User: Which surface does this nanobody cover on its target, a bacterial DUF1871 family protein?

Target: MSEHLDRAKALQKAIQKILIDEWDPIGVGDIPEAEDEYDSYVPEIYKMLISRKPKHELFEYLWWLETEHMGLTGDRQRTEIFAERLCNLAE

Starting nanobody: QVQLQESGGGLVQAGGSLRLSCAASGRTVSRLVMGWYRQAPGKEREFVATIYRMGFAFYADSVKGRFTISRDNAKNTVYLQMNSLKPEDTAVYYCAAVLKADPRDWFKPSGYDYWGQGTQVTVSS

Here is the predicted structure of the unmutated complex.
Amino acid sequence: MSEHLDRAKALQKAIQKILIDEWDPIGVGDIPEAEDEYDSYVPEIYKMLISRKPKHELFEYLWWLETEHMGLTGDRQRTEIFAERLCNLAE
Amino acid sequence: QVQLQESGGGLVQAGGSLRLSCAASGRTVSRLVMGWYRQAPGKEREFVATIYRMGFAFYADSVKGRFTISRDNAKNTVYLQMNSLKPEDTAVYYCAAVLKADPRDWFKPSGYDYWGQGTQVTVSS
């Protein structure tokens, strides 16, 4: 039980770090008070990864977050890169 | 097709408070990225605050901790609460909006498509 819990926490932490340190579409990664800004997105991404959802569903979720939820113009090519990066965490 | 109308400006003593309102029509404020800019005489228009669709807010360093941007969806209005006002805050304050923001350029006035007419804030010493 503790090992499965530790692995689940590690995957969620890896997702969290990619969102704030690498993807960071708003550009708040350098602001310590904003380090948890994308944390609310981690549970849904985690569910997609453990369910082995295809990359394009992860892309569509990230794209919706970026353009509709946050209201950004979006960078489709960059978001495709991070969808793949997140999918690779579950290998 | 978005119209913005500021109100709430006026004369206030240093250390005082004022709340600016920006009433929007044509689109709900929850579907906009909105912000406040200000322009003092002889100076360029300067970023004050922005609120994104999901409610995340950014502030200029000069106002952080003193000003708060907020949104009331029922009234279709964005507010700027200005506390601990200083003479240096004297300016015309403009409300601005855009459907989608480019986060690399949100500090620039060119990143906004819709503007109000401005409301004067004067802070006396």

Reply: It covers two neighbouring stretches of the target. One is a largely hydrophobic loop carrying Pro25, Ile26, Val28 and Ile31, followed by helical Glu37. The other runs from a helix end, Thr67 to Met70, into the loop of Gly71, Leu72 and Thr73. Numbering is sequential along each chain, not by an antibody scheme. All structures and outcomes here are computed predictions, not measurements.

User: The binder's Met54, in CDR2, rests against target Ile26, His69 and Met70, with a backbone hydrogen bond to His69. Would ordering Met54 to Ala give me a better binder?

Reply: No, a worse one is predicted. The mutant has no reliable modelled placement, so its contacts are unknown. Alanine is probably too small to fill this site.

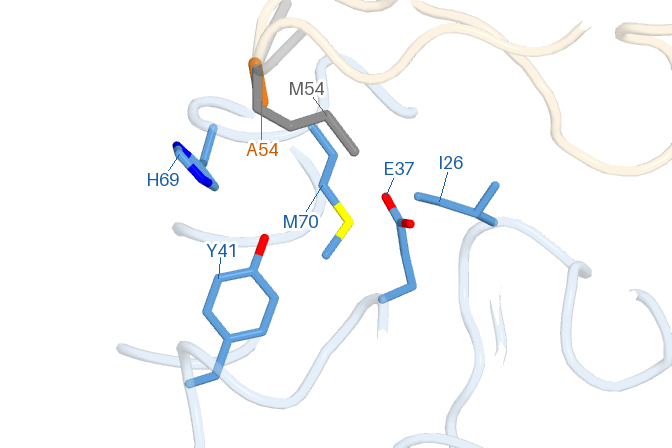
Met54 to Ala near target Ile26, Glu37, His69 and Met70, with the old side chain gray, the new one orange and the target's residues blue. In every panel, a dashed line is a polar contact in that particular model; some don't hold up in repeat predictions, and the text doesn't count them.

User: Trp106, in the binder's CDR3, has no consistent target contact. Does Trp106 to Tyr tend to improve or spoil binding?

Reply: It tends to spoil predicted binding, so the starting design stays. No dependable bound structure emerges, and the contacts do not explain why.

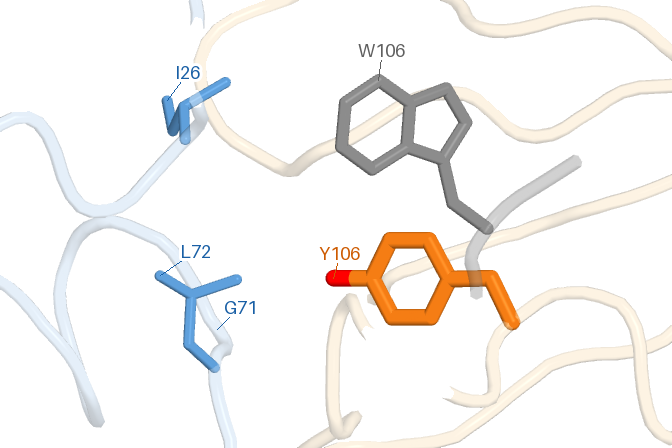
Trp106 to Tyr, with target Ile26, Gly71 and Leu72.

User: The backbone of CDR3's Ala101 hydrogen-bonds to the backbone of target Gly71 and Thr73. Does Ala101 to Leu disrupt association?

Reply: No, association is predicted to improve, making this the best design so far. Both bonds persist, and binder Arg53 gains a backbone bond to target Met70, although binder Met54 and Phe58 lose some packing on the hydrophobic loop. Leucine adds no contact itself, so it may act by shifting how the binder sits.

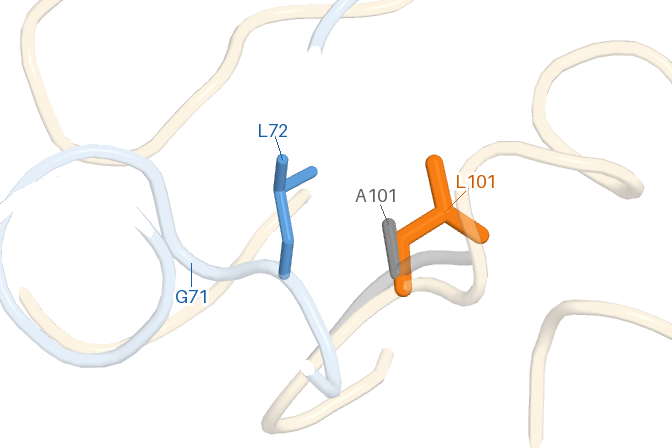
Ala101 to Leu beside target Gly71 and Leu72.

User: With Leu101 in place, binder Trp106 still lacks a steady contact. Does Trp106 to Lys reduce affinity?

Reply: No, predicted affinity increases, and the mutation is carried forward. Lys106 hydrogen-bonds to the backbone of target Ile26, and binder Phe58 regains contact with target Val28. A flexible side chain ending in an amine plausibly reaches a carbonyl that the aromatic rings cannot.

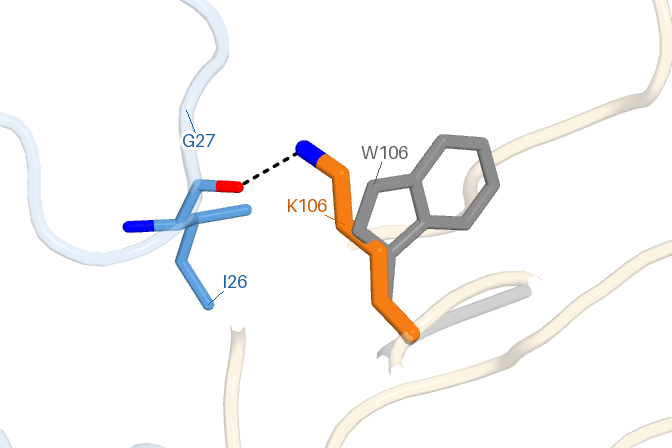
Trp106 to Lys beside target Ile26 and Gly27.

User: CDR2's Tyr52 lies against target Ile26 and Leu72, while CDR3's Asp102 grazes Thr73. Estimate whether Tyr52 to Asp with Asp102 to Glu improves, impairs or maintains binding.

Reply: It likely impairs binding severely, and the prediction finds no convincing placement. Replacing a ring with a short, charged group beside hydrophobic residues is a plausible cause, though the two mutations cannot be separated.

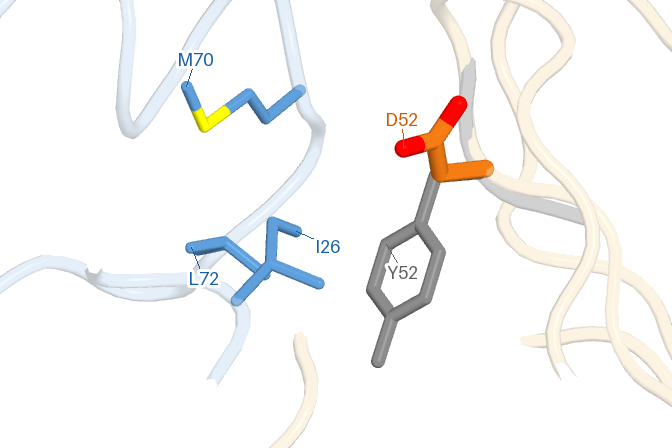
Tyr52 to Asp, overlaid on the earlier design's pose, with target Ile26, Met70 and Leu72.

User: In the best design so far, Met54 touches target Ile26, His69 and Met70, and its CDR2 neighbour Phe56 touches Ile26, Val28, Ala34 and Glu37. Which direction does binding move with Met54 to Gln plus Phe56 to Ile?

Reply: Downward, in the prediction. Gln54 keeps His69 and Met70 but loses Ile26, while Ile56 loses Val28 and Ala34. Thinner hydrophobic coverage probably hurts, but neither mutation alone can be blamed.

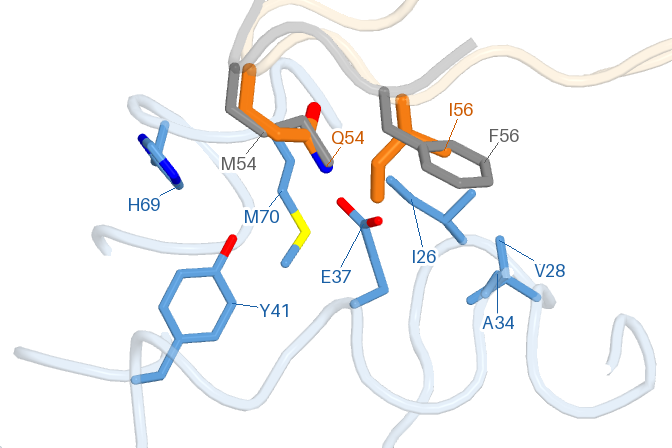
Met54 to Gln and Phe56 to Ile among target Ile26, Val28, Ala34, Glu37, His69 and Met70.

User: Binder Met54 therefore keeps those contacts. Would ordering Met54 to Ala, now alongside Leu101 and Lys106, give me a better binder?

Reply: No, a far worse one is expected. Ala54 retains its backbone bond and packing with target His69 but reaches neither Ile26 nor Met70. This suggests that the position needs side-chain bulk as well as its backbone bond.

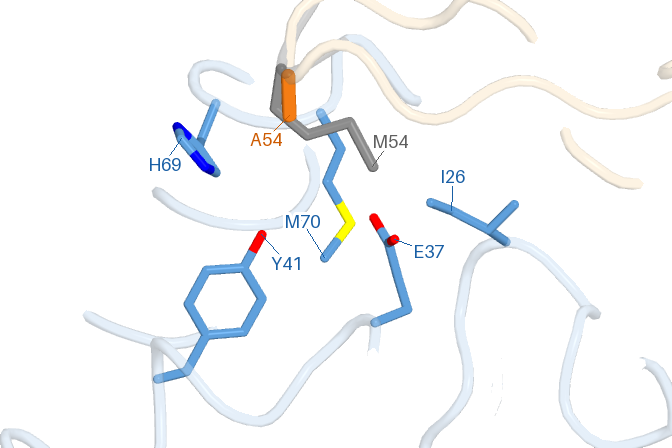
Met54 to Ala, with target Ile26, Tyr41, His69 and Met70.

User: CDR3's Lys100 forms a salt bridge with target Glu68 and lies along Thr67, Gly71, Leu72 and Thr73. Does Lys100 to Asn tend to improve or spoil binding?

Reply: It seems to do neither in the model, so Lys100 stays. Asparagine gives up the salt bridge but hydrogen-bonds to the backbone of target Thr67 and Leu72, while still packing from Gly71 to Thr73. The new polar contacts may offset the lost one.

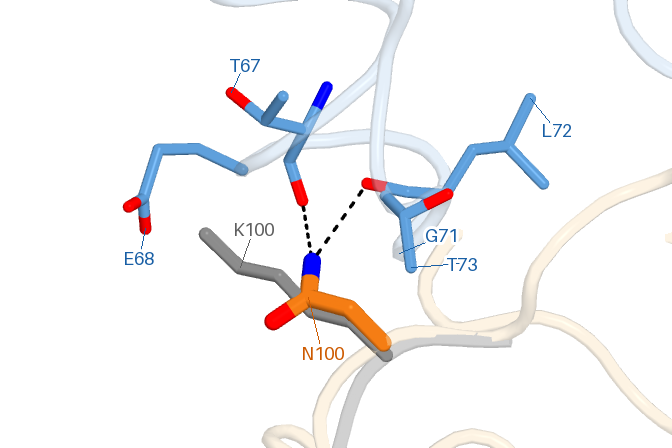
Lys100 to Asn beside target Thr67, Glu68 and Leu72.

User: Binder Phe56 sits among target Ile26, Val28, Ala34 and Glu37. Does Phe56 to Trp disrupt association?

Reply: Yes, modelled association is weaker. Tryptophan touches the same residues, so the contacts offer no explanation. Its larger ring may simply fit less comfortably.

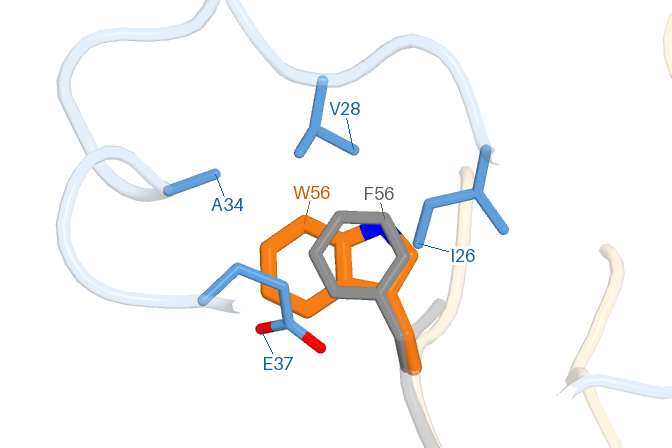
Phe56 to Trp among target Ile26, Val28, Ala34 and Glu37.

User: Returning to binder Lys100, which pairs with target Glu68 and lines the adjoining loop, does Lys100 to Pro reduce affinity?

Reply: Yes, predicted affinity falls sharply, with no trustworthy bound arrangement. Proline offers no polar side chain and restricts the backbone, which could disturb the hydrogen bonds made by neighbouring Leu101.

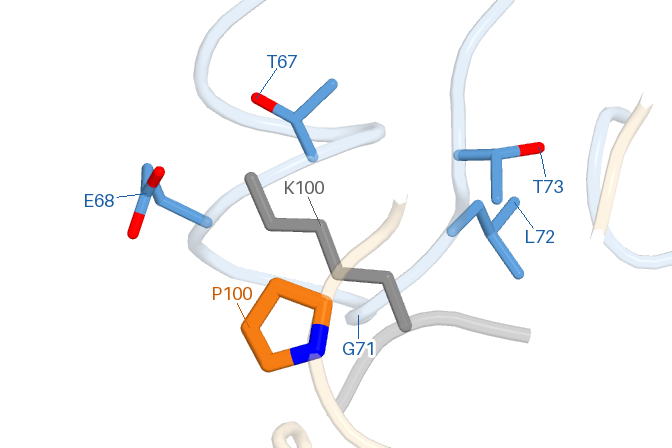
Lys100 to Pro, overlaid on the earlier design's pose, with target Glu68, Gly71 and Thr73.

User: Binder Tyr52 contacts target Ile26 and Leu72, and binder Met54 contacts Ile26, His69 and Met70. Estimate whether Tyr52 to Gln with Met54 to Gln improves, impairs or maintains binding.

Reply: The prediction is that it impairs binding. Gln52 only brushes target Met70 and Leu72. Gln54 hydrogen-bonds to Glu37 but loses Ile26 and the backbone bond to His69. Elsewhere, binder Lys100 gains a bond to target Thr67, while binder Arg53 loses its bond to Met70. The pair's new bonds apparently fail to repay these losses.

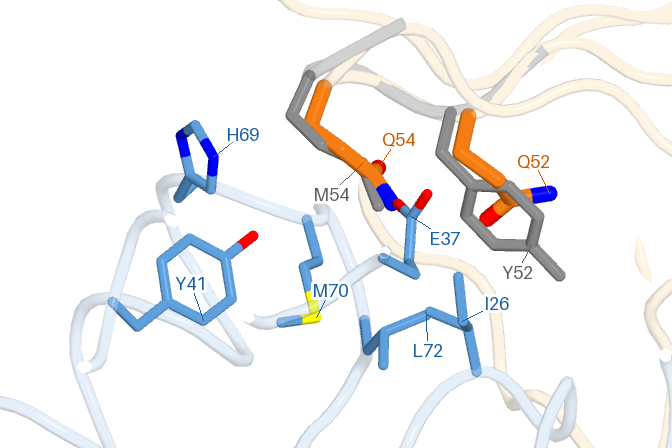
Tyr52 to Gln and Met54 to Gln, with target Ile26, Glu37, His69, Met70 and Leu72.

User: Which direction does binding move with Lys100 to Phe, given the lysine's packing and its salt bridge to target Glu68?

Reply: Computed binding moves downward. The ring still covers target Thr67, Gly71, Leu72 and Thr73, but the salt bridge is gone. Unlike asparagine, it supplies no hydrogen bonds in exchange, which may account for the difference.

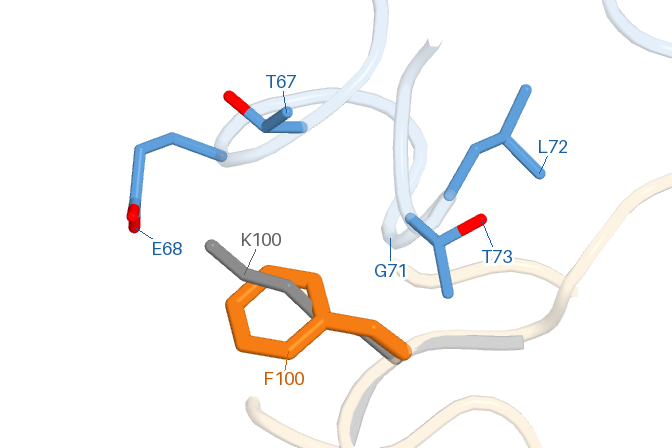
Lys100 to Phe beside target Thr67, Glu68, Gly71, Leu72 and Thr73.

User: CDR2's Arg53 makes a salt bridge with target Glu68, bonds to the backbone of Glu68 and Met70, and rests on Met70 and Gly71. Would ordering Arg53 to Lys give me a better binder?

Reply: No, the mutant is predicted to be worse. It keeps the hydrogen bonds and packing but loses the salt bridge despite its positive charge. That loss, with nothing gained in return, is the likely cost.

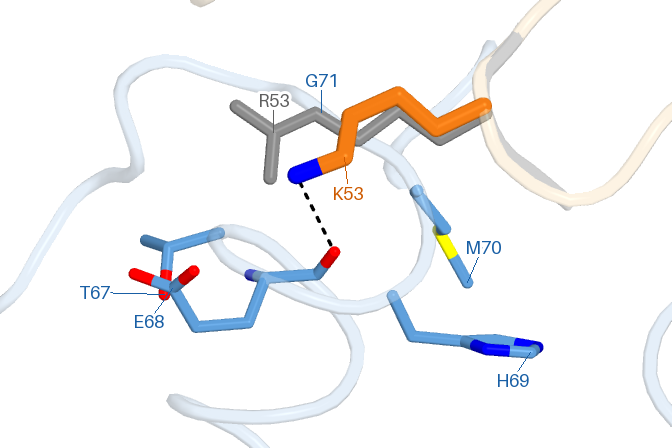
Arg53 to Lys beside target Glu68, Met70 and Gly71.

User: Binder Leu101 holds target Gly71 and Thr73 through its backbone. Does Leu101 to Phe tend to improve or spoil binding?

Reply: It tends to spoil modelled binding. Phe101 keeps those bonds and adds packing on target Leu72, and binder Arg53 gains packing on Glu68. However, binder Lys100 trades packing on Thr67 and Gly71 for a bond to Thr67, and binder Phe58 loses Val28. The ring may unsettle the surrounding fit.

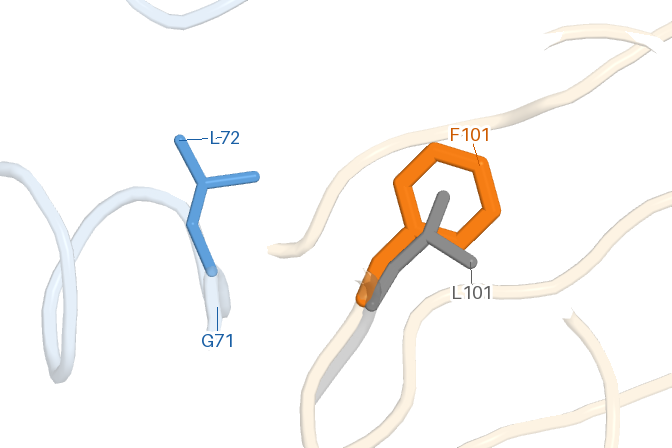
Leu101 to Phe beside target Gly71 and Leu72.

User: CDR2's Phe58 leans on target Ile26, Val28 and Ile31. Does Phe58 to Leu reduce affinity?

Reply: No, computed affinity rises, and this becomes the best design so far. Leu58 only skims Val28 and Ile31, so the contacts do not explain the gain. Perhaps a smaller side chain lets the rest of the interface settle.

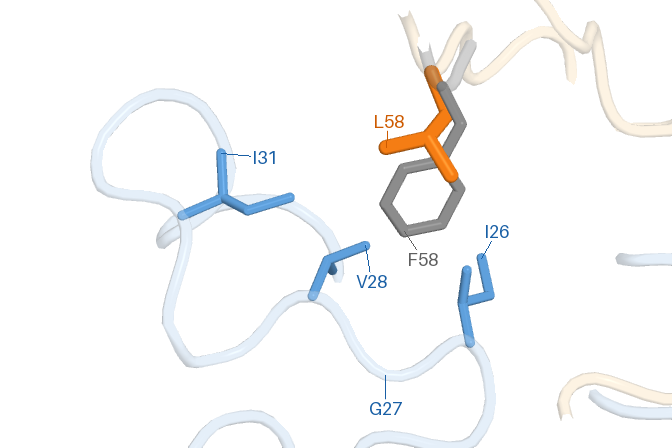
Phe58 to Leu near target Ile26, Val28 and Ile31.

User: Binder Arg53 still bridges to target Glu68 and contacts Met70 and Gly71, while binder Met54 now touches just His69 and Met70. Do Arg53 to Asn and Met54 to His together disrupt association?

Reply: No, predicted association is promoted, and both are carried forward. Asn53 preserves the bonds to the target backbone and the packing on Met70 and Gly71. His54 keeps methionine's contacts and adds a hydrogen bond to target Glu37. Binder Lys100 and Lys106 gain bonds to the backbone of Thr67 and Gly27, respectively. These additions seem to outweigh the salt bridges to Glu68 lost from binder Arg53 and Arg31, though neither mutation can take sole credit.

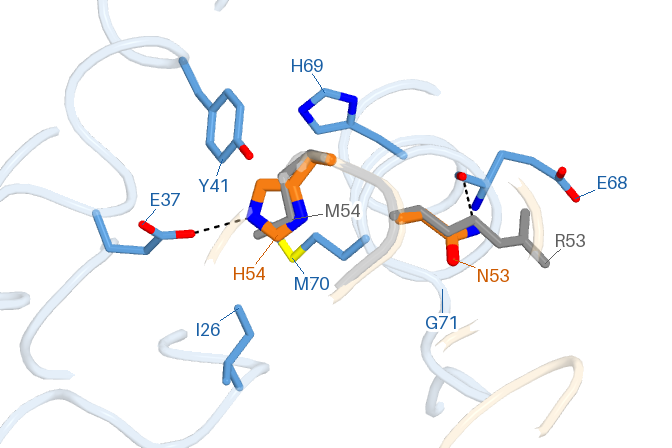
Arg53 to Asn and Met54 to His, with target Glu37, Glu68, His69, Met70 and Gly71.

User: Binder Tyr52 still spans target Ile26 and Leu72. Estimate whether Tyr52 to Val improves, impairs or maintains binding.

Reply: It is expected to impair binding greatly. Valine loses both contacts and scarcely reaches target Met70, and binder Lys106 loses its bond to Gly27. Hydrophobicity alone seems insufficient without the ring's reach across both target loops.

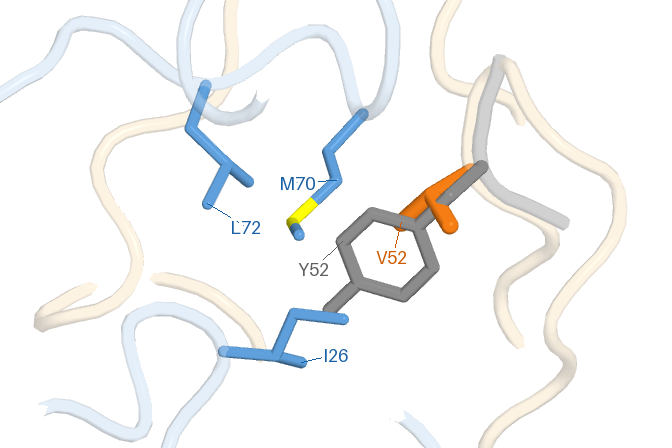
Tyr52 to Val among target Ile26, Met70 and Leu72.

User: Binder Leu58 lightly touches target Val28 and Ile31, and CDR3's Pro103 rests on target Pro25 and Leu72. Which direction does binding move with Leu58 to Asn plus Pro103 to Leu?

Reply: Steeply downward, by prediction. Asn58 has no lasting contact, while Leu103 touches the same residues as proline. Lost loop rigidity or a polar group beside the hydrophobic patch could be responsible, and this mutant cannot distinguish them.

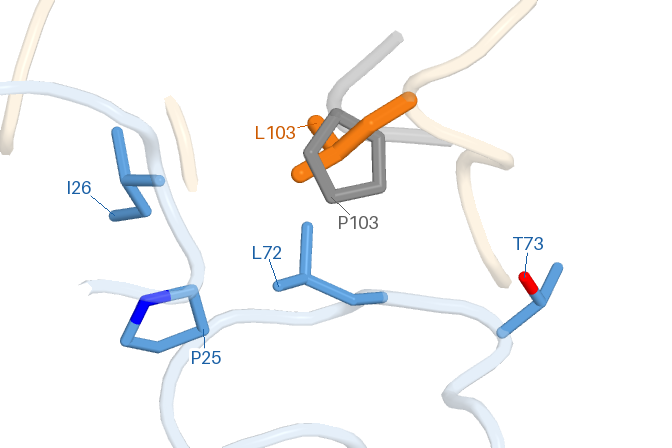
Pro103 to Leu near target Pro25, Ile26, Leu72 and Thr73.

User: Which design is best overall, and what does this target want from a binder?

Reply: The best combines Arg53 to Asn, Met54 to His, Phe58 to Leu, Ala101 to Leu and Trp106 to Lys. It is predicted to bind far better than the start, with a confidently modelled interface.

Final nanobody: QVQLQESGGGLVQAGGSLRLSCAASGRTVSRLVMGWYRQAPGKEREFVATIYNHGFALYADSVKGRFTISRDNAKNTVYLQMNSLKPEDTAVYYCAAVLKLDPRDKFKPSGYDYWGQGTQVTVSS

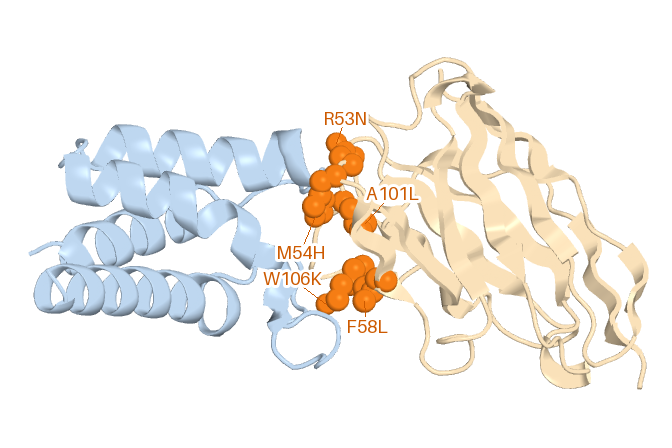
The whole final complex, with the target pale blue, the binder pale orange and side chains that differ from the start as orange spheres.

In CDR2, the predictions favor aromatic cover for the target's hydrophobic residues: Tyr52 across Ile26 and Leu72, and Phe56 against Ile26, Val28 and Ala34. Binder position 54 appears to need enough bulk to reach Met70. Histidine there, paired with Asn53, also engages Glu37 while keeping the backbone bonds along the helix end. At position 58, leucine is preferred to phenylalanine.

In CDR3, they favor hydrogen bonds to the target's backbone: Lys or Asn at 100 to Thr67, the main chain of Leu101 to Gly71 and Thr73, and Lys106 to Ile26 and Gly27. Pro103 is worth retaining, although the evidence comes from a double mutant.

The predictions argue against small or non-aromatic replacements at binder position 52, lysine at 53, alanine at 54, tryptophan at 56, proline at 100, and aromatic rings at 100, 101 or 106.